Designing a minibinder against a flax PHLOEM PROTEIN 2-LIKE protein

The binder covers a surface made mostly of loops, where tryptophans and tyrosines offer broad aromatic faces among a few charged side chains. This surface belongs to Protein PHLOEM PROTEIN 2-LIKE A9-like, from Linum, and the binder is a helical miniprotein of 82 residues. All structures here are modelled, and their binding effects are computed rather than measured.

Target sequence: MNNKPHHEGDPSEVEFTEAPTRSWWFKPRAFSIVWGNDDRYWSVPKVGGPAELLQVSWLEVTSIMPSSEDNIVAGKKYAISFRLQMKQGAFGWNGCSVCLMCKIGQRGKYTAKKIKLVDQPETDEEFETEKLEVTVPADANDMRLYFGLYEVWSGRWKGGLLIHGARVQEQV

Starting binder: MGELNRLIRKAREGRFTRGFMERFRRAVERRFAALGPDDSEEREELLSANEQLYEALQDVFGGAAAAELRTLRKLFVEIKFN

Co-folded model of the target and the binder:
């Protein structure tokens, strides 16, 4: 029996930019997506394009910025946001709370920011969510940034969301 | 984890018995209560088991498992964010 696999995020789909400030752009295939390999629920393109949420009752889209030469830095602040789009047929978002969440290090505590998404938007253009800001503890040992977009509380079916990517931006 | 994996397998096969969720919930809660700060791998195993059961129940039973799915959402939130 073939289990319904989640889409596993591909670390090679993260683009680092050094200037004017350091940033990391997470392309759609950089995310681990619950239900992401089931085309009843998601359409995740193999190349380019946004990931499309067709319908789910469990929204969980996550990624990890693991340690590397271009790591986040202890004591510095980072802003996290998603670039999204609501299709004309978007549904199920009124009355549920979507959260952008992150933690520093595997043993860290999550912080969260509620993101308001709406059915039947006034425009179908791309938009950036409000930013979740996090300061890396000065004494951090595990510099991996875990973050994601979550709606796992309501059990409501929702869909018509496009995920173009996410950005982690170092703040000055 | 053997018991959790066995329960998940039964759910995927459509074999859902009385007391199934109570056994799953108790096994998860017992293991979660025993976690220390260094047990991050075990925490992820519990979350994975919870997600796998959620997926199986939704796929096999759908709306007929609404109460069970609600229980799994509560467990996930408790384990993931606390």
């Amino acid at each position: 029996m073939n289990n319904k696999p989640h889409h596993e995020g591909d670390p090679s789909e993260v683009e680092f930019t050094e200037a004017p400030t350091r940033s990391w752009w997470f392309k759609p295939r950089a995310f681990s997506i619950v239900w992401g390999n089931d085309d009843r629920y998601w359409s995740v393109p193999k190349v380019g394009g946004p990931a499309e949420l067709l319908q789910v009752s469990w929204l969980e889209v996550t990624s990890i910025m693991p340690s590397s030469e271009d790591n986040i830095v202890a004591g510095k602040k980072y802003a996290i946001s998603f670039r999204l789009q609501m299709k004309q047929g978007a549904f199920g978002w009124n009355g549920c709370s979507v959260c952008l969440m992150c933690k520093i290090g595997q043993r860290g505590k999550y912080t969260a920011k509620k993101i308001k998404l709406v059915d039947q938007p006034e425009t179908d253009e791309e938009f950036e969510t409000e930013k979740l800001e996090v300061t890396v503890p000065a004494d951090a040992n595990d510099m991996r940034l875990y973050f994601g977009l979550y709606e796992v509380w309501s059990g409501r079916w929702k869909g018509g969301l496009l995920i173009h990517g996410a950005r982690v931006q170092e703040q000055v | 984890m053997g018991e959790l994996n066995r329960l998940i397998r039964k759910a995927r096969e459509g074999r859902f018995t009385r007391g199934f969720m109570e056994r799953f919930r108790r096994a998860v809660e017992r293991r979660f209560a025993a976690l220390g700060p260094d047990d991050s791998e075990e925490r992820e195993e519990l979350l994975s088991a919870n997600e796998q059961l959620y997926e199986a129940l939704q796929d096999v039973f759908g709306g007929a498992a609404a109460a069970e799915l609600r229980t799994l959402r509560k467990l996930f939130v408790e384990i993931k964010f606390n």

Every substitution is in the binder. Each variant is made from and compared with the reference, the best design so far, which is initially the starting binder.

What happens with Glu55Phe, which trades an acid for an aromatic ring in helix 3?

Prediction: It is expected to boost binding greatly. The glutamate lies against the target's Trp35, whereas phenylalanine also reaches its Val34 and Trp58. Covering these nonpolar groups probably outweighs the loss of a hydrogen bond between binder Tyr54 and target Ser57. This variant becomes the reference.

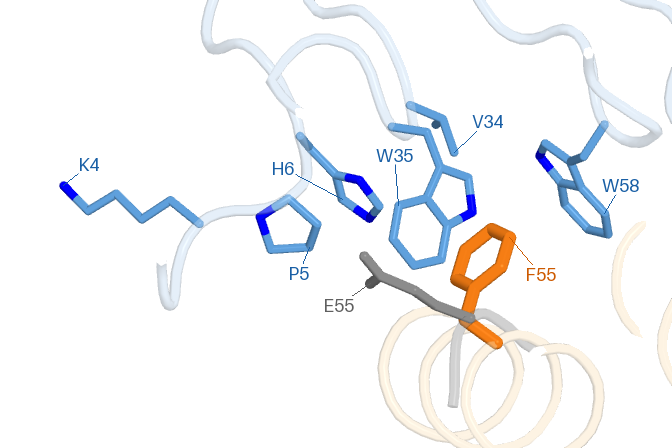
Glu55Phe, with the old side chain gray, the new one orange, and target residues including Val34, Trp35 and Trp58 blue. These views use one predicted model apiece and draw its polar contacts as dashes; only those that persist from model to model count as bonds in the text.

How does Glu3Leu, another exchange of acid for hydrocarbon, fare in helix 1?

Prediction: It scores below the reference. Neither side chain keeps a steady hold on the target, so the contacts do not explain the drop.

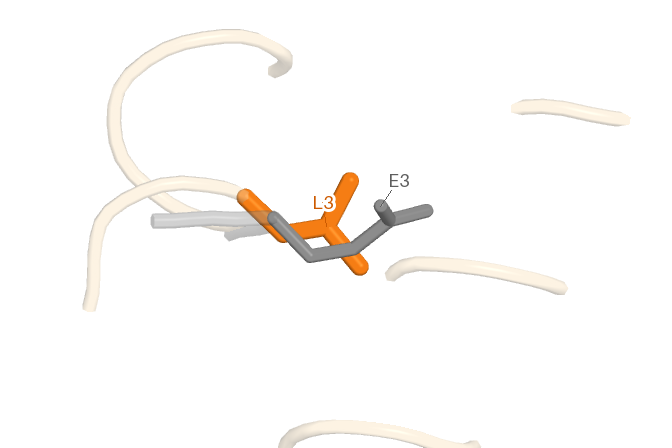
Glu3Leu, with no target residue near enough to draw.

What about trimming a side chain in helix 4 with Val77Ala?

Prediction: The computed effect is strongly negative. Valine rests on the target's Trp153, while alanine only grazes it, and the binder shifts position. The two missing methyl groups may be needed to seat the helix against that ring.

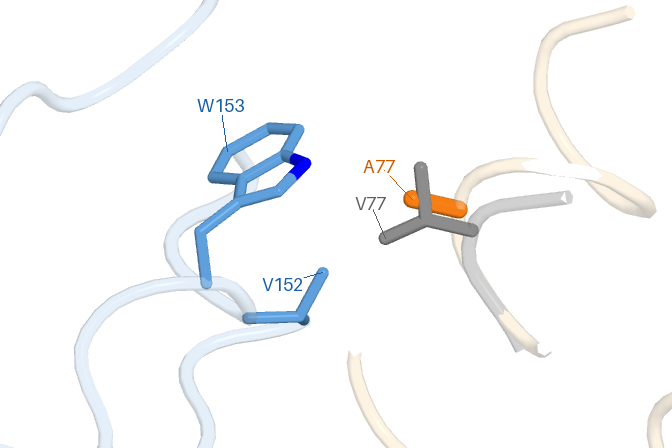
Val77Ala beside target Val152 and Trp153.

What does Asp38Ile do in the loop before helix 3?

Prediction: It is expected to be very harmful. Aspartate forms a salt bridge with the target's Arg107, which uncharged isoleucine cannot replace. That loss is a plausible cause, although the variant cannot be placed reliably on the target.

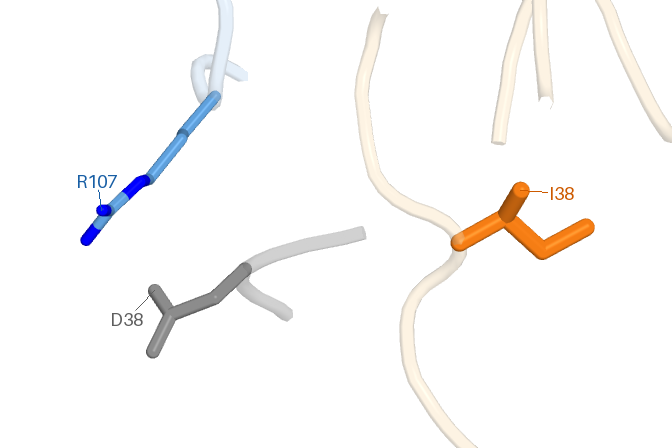
Asp38Ile near target Arg107, with the variant laid onto the reference pose.

Back in helix 3, what follows from Tyr54Val?

Prediction: The variant scores far below the reference. Tyrosine leans on the target's Trp58, and with valine the arrangement of the complex becomes uncertain. A short, branched side chain probably cannot reach as far, and it also suits a helix less well.

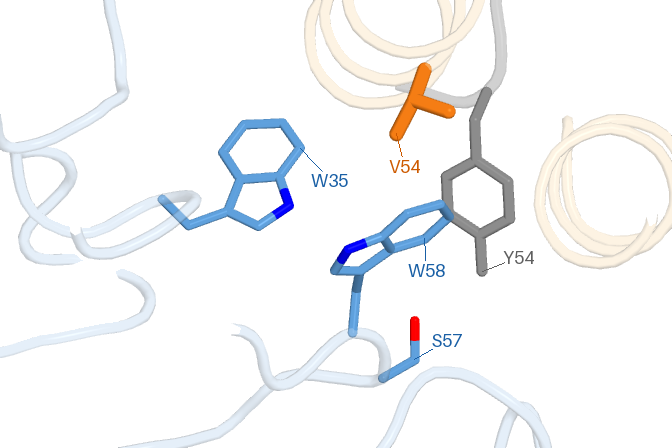
Tyr54Val with target Trp35, Ser57 and Trp58.

How does Pro37Glu + Glu51Asn + Gln58Thr, spanning helix 3 and the preceding loop, compare?

Prediction: The combination is expected to diminish binding. Binder position 37 only brushes target Arg107 either way. Asn51 makes glancing contact with the target's Trp58 and Glu60, where Glu51 has no steady partner. Thr58 gives up the glutamine's hydrogen bond to target Ser57 and its contact with target Trp157. This is the clearest loss, but its effect cannot be separated from the others.

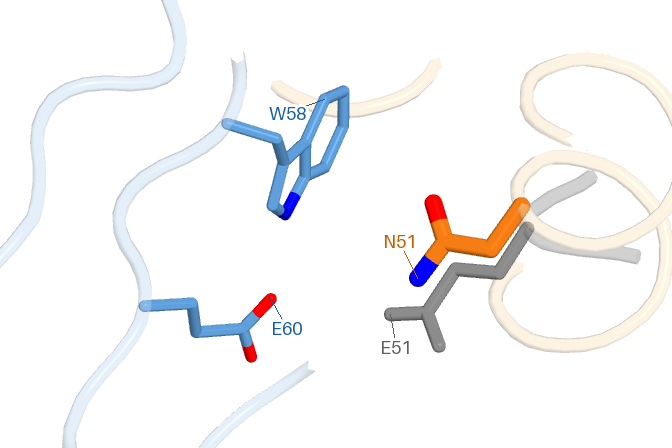
Glu51Asn beside target Trp58 and Glu60.

What should we expect from Arg73Asn in helix 4?

Prediction: It is modelled as highly deleterious. Arginine stretches across the target's Trp58, Trp153 and Gly155 and hydrogen-bonds to the backbone of that Trp153. Asparagine is likely too short to do both jobs, and the variant yields no dependable binding geometry.

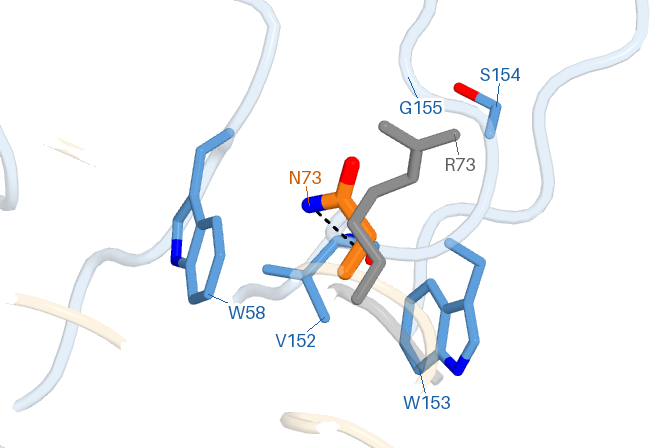
Arg73Asn among target Trp58, Trp153 and Gly155.

And Ser40Thr + Lys80Ile + Phe81Met, at the start of helix 3 and the end of helix 4?

Prediction: This set scores far below the reference. In the reference, binder Ser40 touches target Gln106, while binder Lys80 and Phe81 both lie against target Tyr110 and Tyr150, with Phe81 also meeting target Met101. The variant's placement is unresolved. A poorer fit over the tyrosines is plausible, but no single substitution can be blamed.

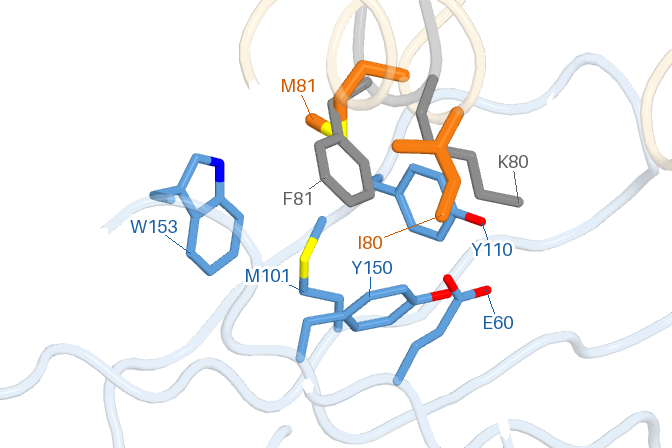
Lys80Ile + Phe81Met with target Met101, Tyr110 and Tyr150.

What if Phe76Asp puts an acid into helix 4?

Prediction: Binding is expected to diminish sharply. Phenylalanine nestles against the target's Trp58 and Val152, and with aspartate no convincing complex emerges. The substitution probably both removes nonpolar contact and puts a charge where shedding water is costly.

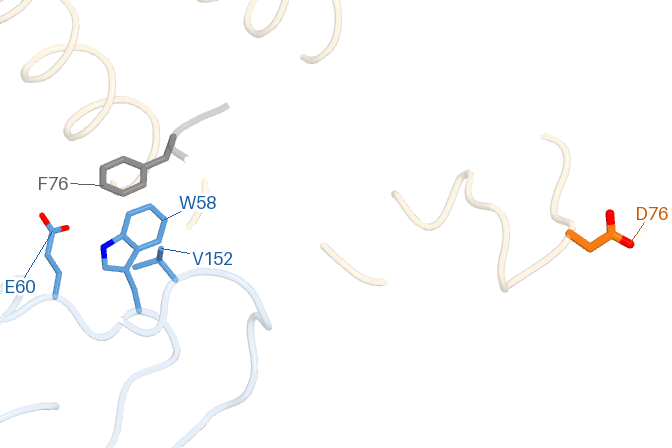
Phe76Asp laid onto the reference pose, near target Trp58, Glu60 and Val152.

Where does Asp38Leu + Glu51Leu + Lys80Asn rank, with charges removed from the loop, helix 3 and helix 4?

Prediction: It scores far below the reference. The side chains replaced supply the salt bridge to target Arg107 (Asp38) and contact with target Tyr110 and Tyr150 (Lys80), while Glu51 has no lasting partner. The new contacts are too uncertain to read. The result echoes Asp38Ile, though any of the three could contribute.

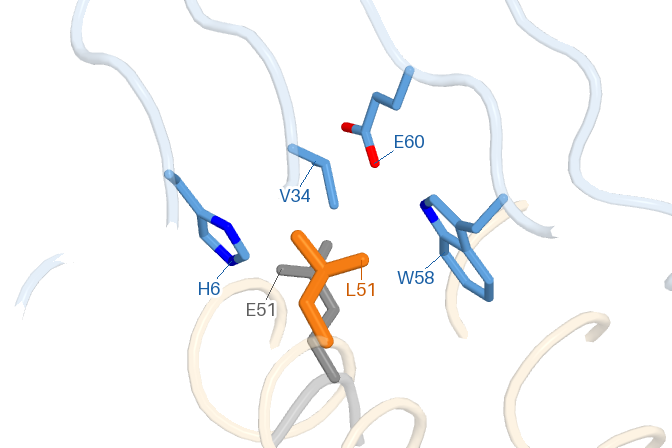
Glu51Leu laid onto the reference pose, with target His6, Val34, Trp58 and Glu60.

What does adding a hydroxyl through Phe55Tyr do in helix 3?

Prediction: The modelled effect is negative. Tyrosine keeps the contacts with target Val34 and Trp35 but loses target Trp58, while binder Tyr54 regains its hydrogen bond to target Ser57. This patch seems to prefer a wholly nonpolar ring, and Phe55 stays.

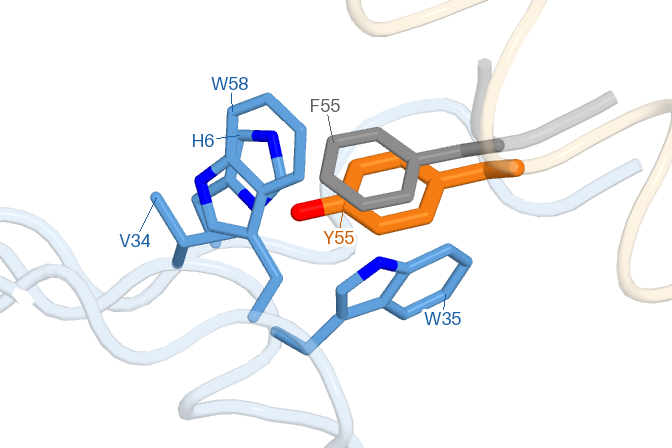
Phe55Tyr beside target Val34, Trp35 and Trp58.

How does helix 4 respond to Arg73Met + Phe76Tyr + Lys80Arg?

Prediction: Together they are expected to be very harmful. The original residues cover the target's Trp58, Tyr110, Tyr150, Val152, Trp153 and Gly155, and the variant has no trustworthy position on that surface. Methionine cannot make arginine's hydrogen bond to the target backbone, but the added hydroxyl at 76 or the bulkier tip at 80 may matter too.

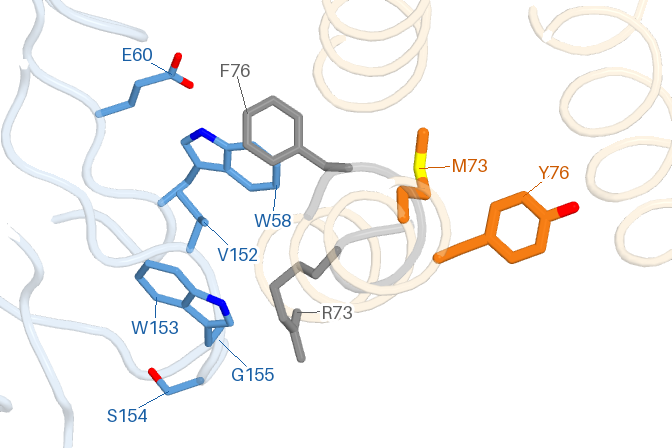
Arg73Met + Phe76Tyr laid onto the reference pose, near target Trp58, Val152 and Trp153.

What comes of Phe20Asp + Ser40Phe + Ser48Glu, the first in helix 2 and the others in helix 3?

Prediction: The set is expected to be beneficial. Binder positions 20 and 48 make no consistent target contact before or after. Phe40 keeps serine's contact with target Gln106 and extends to target Arg107, whose long side chain offers a ring some surface to lie on. That may explain the gain, though it is not tested alone. All three substitutions enter the reference.

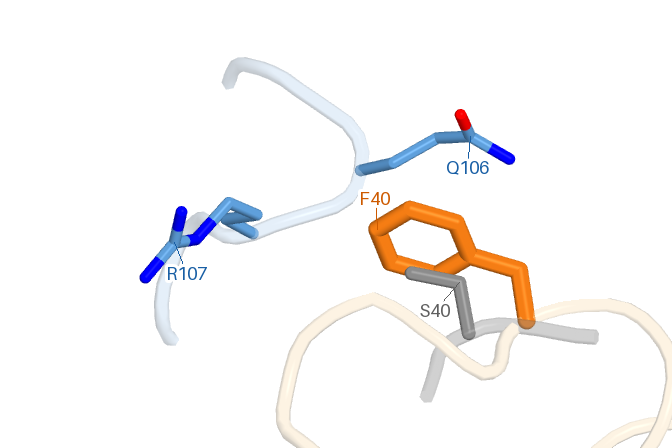
Ser40Phe with target Gln106 and Arg107.

What happens when Glu51Arg reverses a charge in helix 3?

Prediction: The variant scores far above the reference. In this reference, glutamate touches and hydrogen-bonds to the target's His6. Arginine instead lies along target Val34 and Trp58 and forms a salt bridge with target Glu60, so both its length and its charge appear to suit the site. Meanwhile, binder Glu48 takes over the His6 contacts, and binder Gln52 meets target Trp35. This variant becomes the reference.

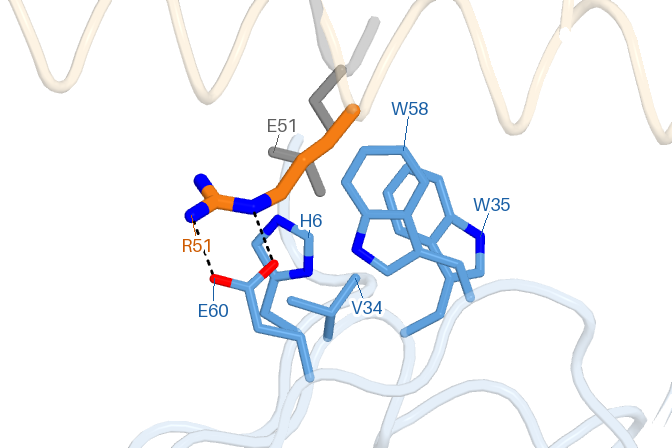
Glu51Arg among target His6, Val34, Trp58 and Glu60.

And the opposite reversal, Arg12Glu, in helix 1?

Prediction: It is expected to be neutral. Arginine touches the target's Met1 and glutamate lets go of it, suggesting that this contact contributes little. The reference keeps Arg12.

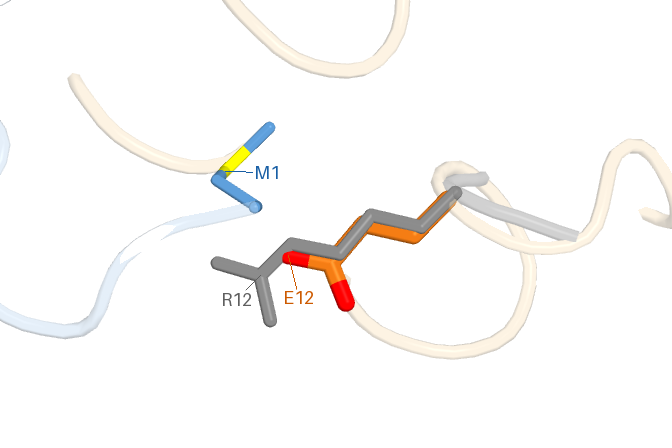
Arg12Glu near target Met1.

What does Phe40His, one ring for another, do at the start of helix 3?

Prediction: The computed effect is strongly negative. Histidine fails to maintain phenylalanine's contacts with target Gln106 and Arg107, and binder Arg73 also loses touch with target Val152. The smaller, more polar ring apparently fits this spot less well.

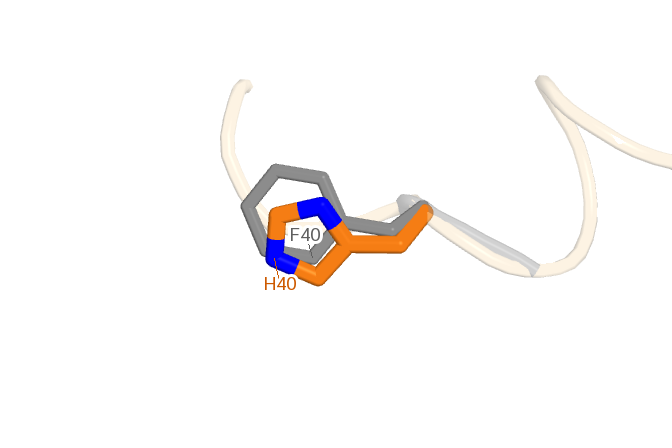
Phe40His, with the reference binder laid onto the variant's pose and no target residue near enough to draw.

What about lengthening a side chain in helix 4 with Val77Met?

Prediction: It is modelled as harmless, with no clear gain. Both side chains rest on the target's Trp153. Taken with Val77Ala, this suggests that the position needs enough nonpolar bulk to reach the ring and that more adds little. Val77 stays.

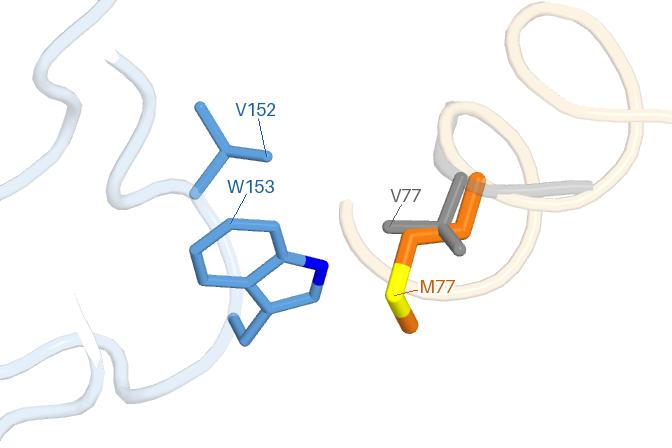
Val77Met beside target Val152 and Trp153.

The best design overall carries Phe20Asp + Ser40Phe + Ser48Glu + Glu51Arg + Glu55Phe. It scores far above the starting binder, and its interface is predicted with confidence.

Final binder: MGELNRLIRKAREGRFTRGDMERFRRAVERRFAALGPDDFEEREELLEANRQLYFALQDVFGGAAAAELRTLRKLFVEIKFN

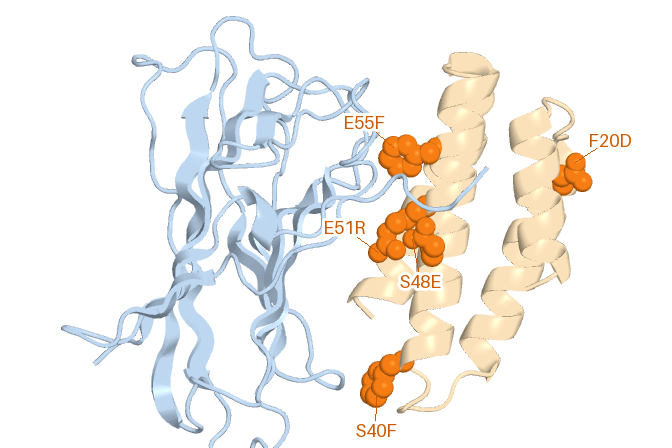
The whole final complex, with the target pale blue, the binder pale orange, and side chains that differ from the start as orange spheres.

What, then, does this target want? The predictions favor covering its tryptophans from helices 3 and 4. The binder's Tyr54, Phe55 and Phe76 supply rings around target Trp58, its Arg73 supplies reach and a hydrogen bond to the target backbone, and valine or methionine at 77 meets target Trp153. Binder Lys80 and Phe81 cover target Tyr110 and Tyr150, although the evidence for keeping them comes only from combined substitutions.

The predictions also favor complementary charges, with binder Arg51 facing target Glu60 and binder Asp38 facing target Arg107, and they prefer phenylalanine to histidine at nearby binder position 40. They argue against shortening binder side chains 54, 73 or 77, removing the charge at 38, and placing an acid at 55 or 76. At position 55, even an added hydroxyl is predicted to diminish binding.